# Designing a nanobody against a bacterial response regulatory domain-containing protein

Target: MKILLVDDEKELVSTLAERLSLRDIEADWVTSGEEAIQNTESKTYDIAVLDVKMPKIGGIELKKKLEEKNPGLKYIFITGHGSEDDFKAASNEKGAEYYLVKPVNIDDLVIKMKEICLKKEQV

Starting nanobody, numbered sequentially along the chain: QVQLVESGGGLVQAGGSLRLSCAASGSTFSSYDMGWYRQAPGKQRDFLAVILSNGIASYADSVKGRFTISRDNAKNTAYLQMNSLKVEDTAVYYCAAIRMGRSLTRYWGQGTQVTVSS

Predicted starting complex, target first:
Amino acid sequence: MKILLVDDEKELVSTLAERLSLRDIEADWVTSGEEAIQNTESKTYDIAVLDVKMPKIGGIELKKKLEEKNPGLKYIFITGHGSEDDFKAASNEKGAEYYLVKPVNIDDLVIKMKEICLKKEQV
Amino acid sequence: QVQLVESGGGLVQAGGSLRLSCAASGSTFSSYDMGWYRQAPGKQRDFLAVILSNGIASYADSVKGRFTISRDNAKNTAYLQMNSLKVEDTAVYYCAAIRMGRSLTRYWGQGTQVTVSS
């Protein structure tokens, strides 16, 4: 299971990647939508975890760009709890599997990632 | 390799309850996450619930509040308590032992039939 984390808050996203690594989950992280697009061109990911509110390219727009070239990629949004517009956008986005509200609980994130993978491998 | 045997299926009236068991052997049970799935005739196998090795559980929306997954590591057994059963819950129920890391490894049981009559 390969994860791409996208959040303009460097300390947050790098710490999240470290916590996932302790749980044997490989995660790359980037701080912009442009970097995320570049990363998906050179690597294959199973799940992208997208912050909704980011400079230049927000998480919702980023998902639309990524899904054009990455048809198997699944999505989890991270939203700010005090941002009603971000919450509504993430909760209503078609093709998104889940959303989580900041601050992110690592165990909640891990269980959602596992649910996505378990559903995807139906036989 | 872990081996799984489901039990506790059968015929039950709508509104009734069943408790499914998934007994594991042949490997260290406590290191697996455990899942329950079901497959109705002519449909894909649906995810129902998962319980992590640390005891944290999550549920599909369709069964949340009615089904409870649990585990007993001392008995190498996972459980699915199913309450308020409906006719649409009729399916073959499968447990799975799951190891997630760099790759997903999944072992299936043979399944147990649950039939809910009106």
């Amino acid at each position: 299971m390969k994860i791409l984390l996208v959040d303009d808050e460097k300390e947050l996203v790098s710490t999240l990647a470290e916590r996932l690594s302790l749980r044997d989950i490989e995660a790359d992280w980037v701080t912009s939508g442009e970097e995320a697009i570049q990363n998906t061109e050179s690597k294959t990911y199973d799940i992208a975890v997208l912050d909704v509110k980011m400079p230049k390219i927000g998480g919702i727009e980023l998902k639309k760009k990524l899904e054009e070239k990455n048809p198997g990629l699944k999505y989890i949004f991270i939203t700010g709890h005090g941002s009603e517009d971000d919450f509504k956008a993430a909760s209503n986005e078609k093709g998104a599997e889940y959303y989580l509200v900041k601050p992110v609980n690592i165990d909640d994130l891990v269980i959602k990632m596992k649910e996505i993978c378990l559903k995807k491998e139906q036989v | 390799q872990v081996q799984l045997v489901e039990s506790g299926g059968g015929l039950v009236q709508a509104g009734g309850s069943l408790r499914l068991s998934c007994a594991a052997s042949g490997s260290t049970f406590s290191s697996y996450d455990m899942g329950w799935y079901r497959q109705a005739p002519g449909k894909q196998r649906d995810f129902l619930a998962v319980i992590l090795s640390n005891g944290i559980a999550s549920y599909a929306d369709s069964v949340k509040g009615r089904f409870t997954i649990s585990r007993d590591n001392a008995k190498n057994t996972a459980y699915l308590q199913m309450n308020s059963l409906k006719v649409e819950d009729t399916a073959v129920y499968y447990c799975a032992a799951i190891r997630m890391g760099r790759s997903l490894t999944r072992y299936w049981g043979q399944g147990t039939q649950v039939t809910v009559s009106s």

All structures and outcomes here are model-based predictions, untested by experiment.

## The CDR2 loop

Q: Rate p.Asn54Asp in the binder: helps, hurts, or neutral?

A: Neutral, by prediction, so the starting design remains the parent. Neither asparagine nor aspartate holds a steady target contact here. Elsewhere, binder Tyr37 gains a hydrogen bond to the target's Leu118 backbone, while binder Trp108 leaves target Val123.

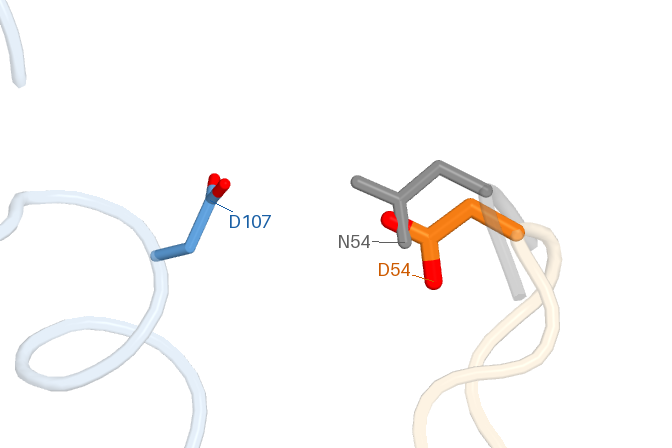
The p.Asn54Asp site, with the old side chain gray, the new one orange and target Asp107 blue. These views use one predicted model apiece and draw its polar contacts as dashes; the text counts only contacts that most of the models share.

## CDR3 and the ends of the target chain

Q: I'm deciding whether to order p.Arg106Gln. Does it bind better or worse than the parent?

A: Worse; predicted binding drops, and the parent stays. Arginine hydrogen-bonds to the target's Leu118 backbone and lies against target Glu121, forming a salt bridge. Neutral glutamine cannot make that bridge, which may be why this variant has no reliably modelled pose.

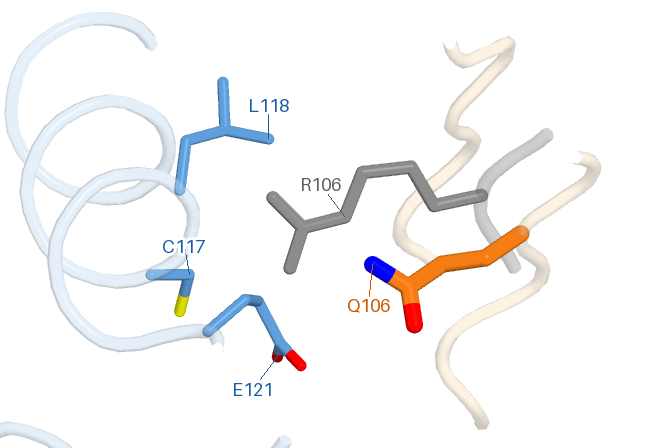
The p.Arg106Gln site with target Cys117, Leu118 and Glu121.

Q: How does p.Arg106Pro fare compared with the parent?

A: It is predicted to fare worse, so Arg106 stays. The binder's placement is again uncertain. Proline, like glutamine, lacks the charge to pair with target Glu121, and it may also distort the backbone.

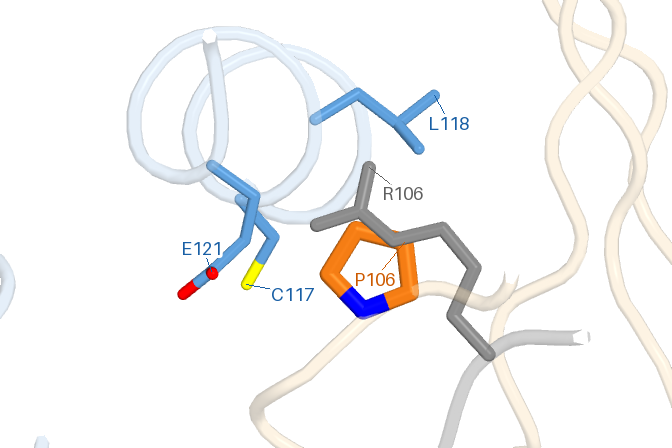
The p.Arg106Pro site with target Cys117, Leu118 and Glu121.

Q: Rate p.Arg102Asp: helps, hurts, or neutral?

A: It helps in the model and becomes the parent. Position 102 keeps its backbone-to-backbone hydrogen bond with target Met1, and binder Gly101 gains a similar bond. However, aspartate sits near the like-charged target Glu26, and binder Arg106 stops packing against target Glu121, so the contacts only partly explain the gain.

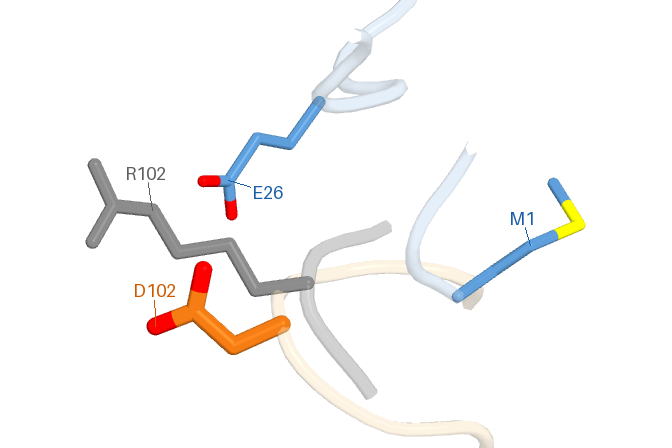
The p.Arg102Asp site with target Met1 and Glu26.

Q: If I order p.Thr105Pro, should I expect better or worse binding than the parent's?

A: Better; predicted binding improves, and proline is carried forward. Threonine has no lasting contact, whereas proline's nonpolar ring rests on target Leu118 and may stiffen the loop. Binder Leu52 shifts from target Lys114 to Val110, and hydrogen bonds form from binder Asn54 to target Asp107 and from the binder's Arg99 backbone to target Lys114. Binder Phe47 and Met100 lose their packing against target Glu115 and Met1, respectively.

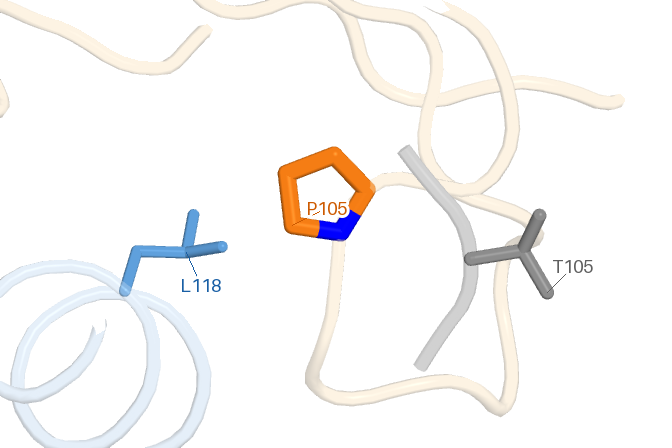
The p.Thr105Pro site with target Leu118.

## CDR2 and CDR3 along the target's C-terminal helix

Q: How does p.Ile56Val fare compared with the parent?

A: About equally in the prediction, so Ile56 stays. Both branched side chains lie against target Asp107 and Ile111, suggesting that isoleucine's extra carbon adds little.

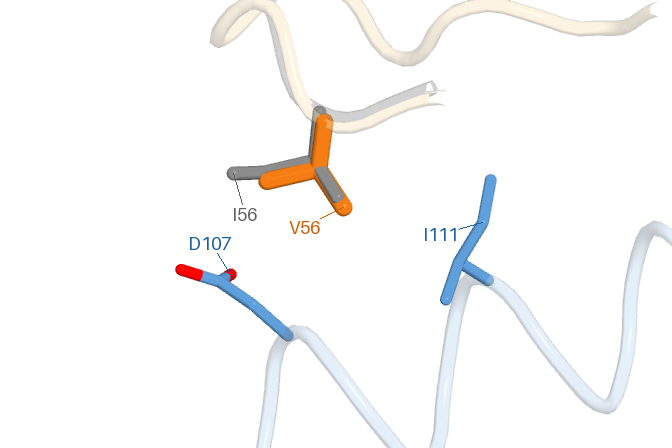
The p.Ile56Val site with target Asp107 and Ile111.

Q: Rate p.Ser103Val: helps, hurts, or neutral?

A: It hurts badly in the model and is dropped. Serine fits against target Met1 and Cys117, but with valine no dependable pose emerges. A larger, branched side chain may crowd this spot or strain the loop.

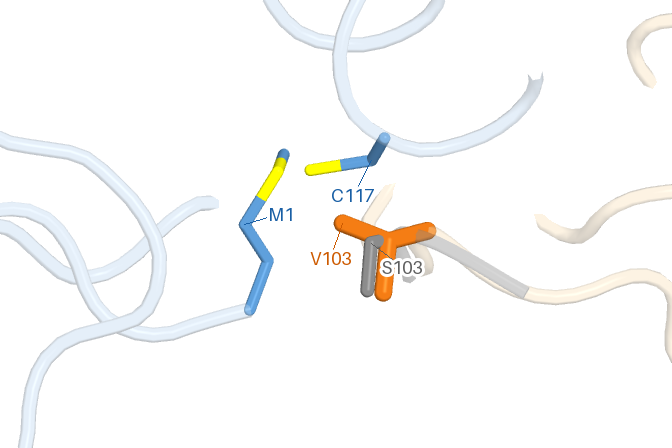
The p.Ser103Val site with target Met1 and Cys117.

Q: I'm considering ordering p.Ser58Gly. Does it bind better or worse than the parent?

A: Better; computed binding improves, making this the parent. Serine sits against target Ile111 and hydrogen-bonds to target Glu115, whereas glycine only grazes them. The backbone of binder Tyr59 now bonds to Glu115 instead, so removing the side chain may let the strand settle more favorably.

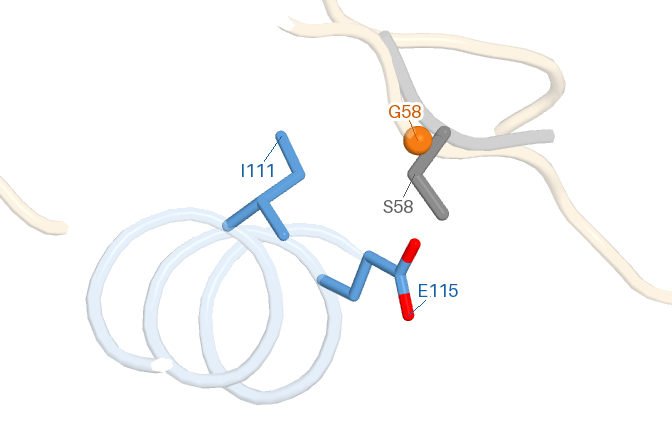
The p.Ser58Gly site with target Ile111 and Glu115.

Q: Briefly, how does p.Asn54Thr fare against the parent?

A: It is predicted to fare about equally, and Asn54 stays. Asparagine's hydrogen bond to target Asp107 gives way to a faint contact from threonine, suggesting that the bond contributes little.

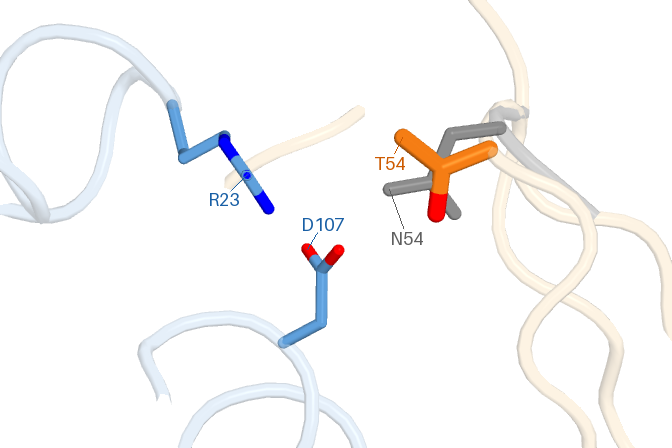
The p.Asn54Thr site with target Arg23 and Asp107.

Q: Rate p.Ile98Ala: helps, hurts, or neutral?

A: It hurts, by prediction, so Ile98 stays. Isoleucine packs against target Leu118, while alanine merely brushes target Lys114. Binder Phe47, Val50 and Ile56 also lose contact with target Lys119, Leu118 and Ile111, respectively. New contacts from binder Asp33, Tyr37 and Arg45 apparently cannot replace the lost, largely hydrophobic packing.

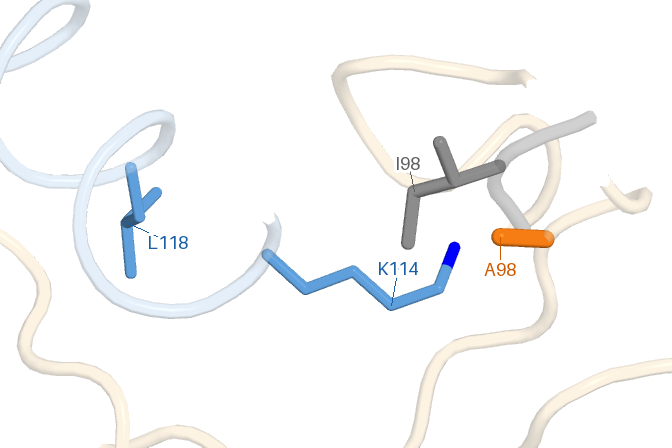
The p.Ile98Ala site with target Lys114 and Leu118.

Q: If I order p.Ser103Gly, should I expect better or worse binding than the parent's?

A: Better; modelled binding improves, and glycine is kept. Serine's packing against target Met1 and Cys117 fades to a light touch, while binder Leu52 regains target Lys114 and binder Met100 meets target Arg23. Together with the valine result, this suggests that the loop benefits from minimal bulk or greater backbone freedom here.

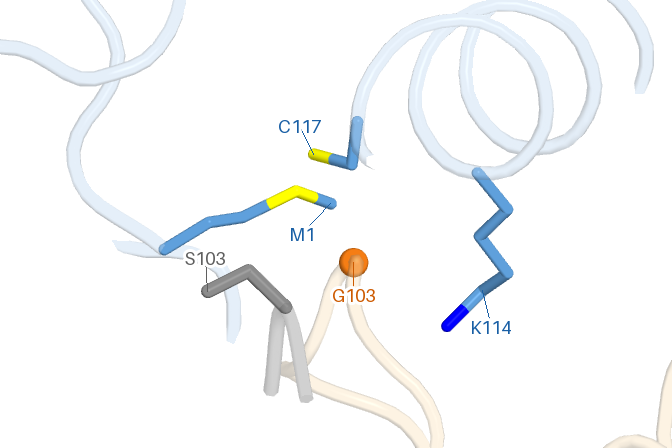
The p.Ser103Gly site with target Met1, Lys114 and Cys117.

Q: How does p.Gly58Ser fare compared with the parent?

A: It fares worse in the model, so Gly58 stays. Where glycine only skims target Ile111, serine restores the packing and its hydrogen bond to target Glu115. Yet binder Leu52 loses target Val110 and Lys114, so the local gain seems to cost a better fit nearby.

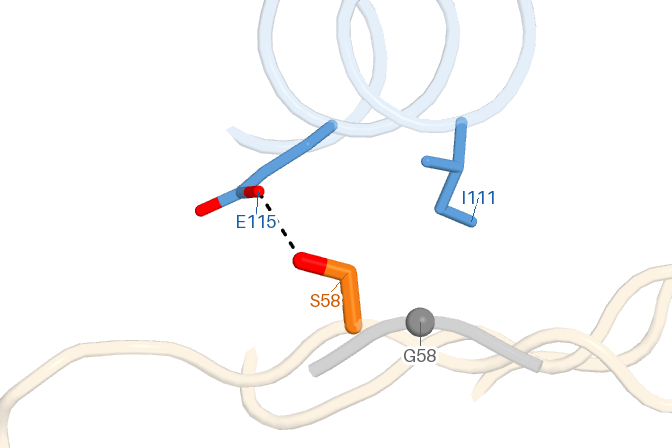
The p.Gly58Ser site with target Ile111 and Glu115.

Q: Rate p.Arg99Trp: helps, hurts, or neutral?

A: It is predicted to hurt severely and is dropped. Arginine's backbone hydrogen-bonds to target Lys114, whereas tryptophan holds no stable contact. Binder Leu52, Asn54 and Met100 also lose target Val110, Asp107 and Arg23, respectively. The bulky ring may reshape CDR3 and unsettle CDR2 with it.

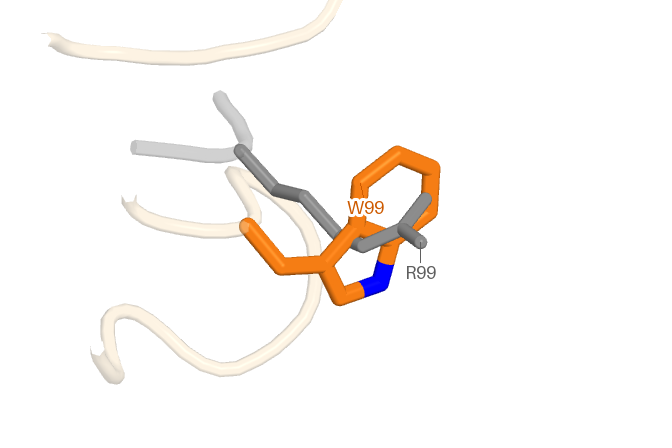
The p.Arg99Trp site, with no target residue near enough to draw.

## The rim of the interface

Q: I'm deciding whether to order p.Tyr59Ser. Does it bind better or worse than the parent?

A: Neither; predicted binding is about the same, and Tyr59 stays. Tyrosine has only marginal contact with target Glu115 in this parent, and serine has no steady partner, so the aromatic ring appears dispensable.

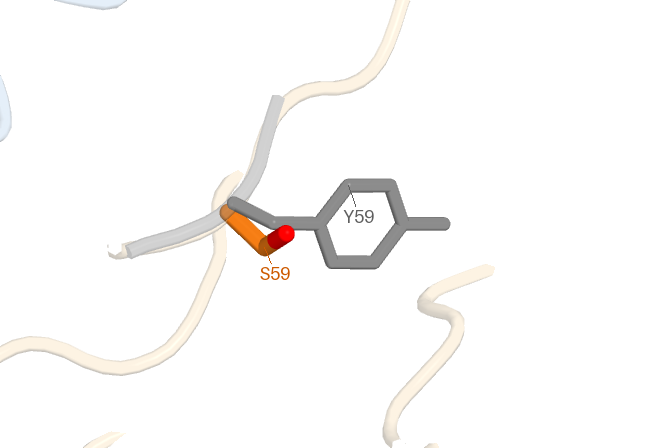
The p.Tyr59Ser site, with no target residue near enough to draw.

Q: How does p.Leu104Arg fare compared with the parent?

A: About equally in the model, so Leu104 stays. Leucine hardly reaches target Leu118, while arginine forms a salt bridge with target Glu121, which binder Tyr37 and Pro105 now also touch. The cost of drawing charged groups out of water may offset these gains.

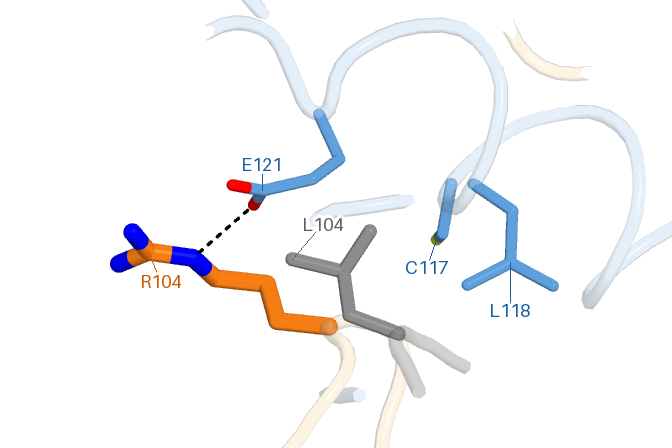
The p.Leu104Arg site with target Cys117, Leu118 and Glu121.

## The whole interface

The best design carries p.Ser58Gly, p.Arg102Asp, p.Ser103Gly and p.Thr105Pro. It is predicted to bind far better than the starting nanobody, with a confidently modelled interface.

Its sequence: QVQLVESGGGLVQAGGSLRLSCAASGSTFSSYDMGWYRQAPGKQRDFLAVILSNGIAGYADSVKGRFTISRDNAKNTAYLQMNSLKVEDTAVYYCAAIRMGDGLPRYWGQGTQVTVSS

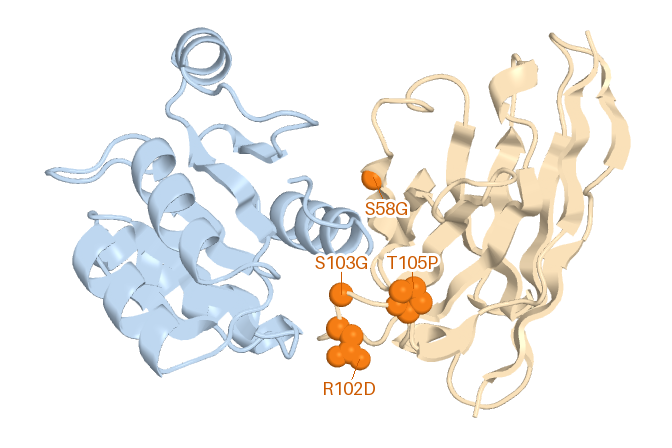
The final complex, with the target pale blue, the binder pale orange and the side chains that differ from the start as orange spheres.

The predictions favor a binder centered on target Lys114, which takes a salt bridge from the acidic binder Asp33 and hydrogen bonds from the backbones of binder Arg99, Met100 and Asp102. Aliphatic side chains at binder positions 52 and 56 cover the target helix around Val110 and Ile111. Binder Met100 rests on target Arg23, and the binder's Gly101 backbone pairs with target Met1. The bond from binder Asn54 to target Asp107 appears optional.

Within the binder, the predictions favor glycine at 58 and 103, aspartate over arginine at 102, and proline at 105. They also favor keeping a sizeable hydrophobic residue at 98 and arginine at 106, although neither is among the final model's main contacts. They argue against tryptophan at 99 and added bulk at 58 or 103. An extra hydrogen bond or salt bridge does not by itself improve predicted binding, so each substitution is best judged by how the whole interface fits.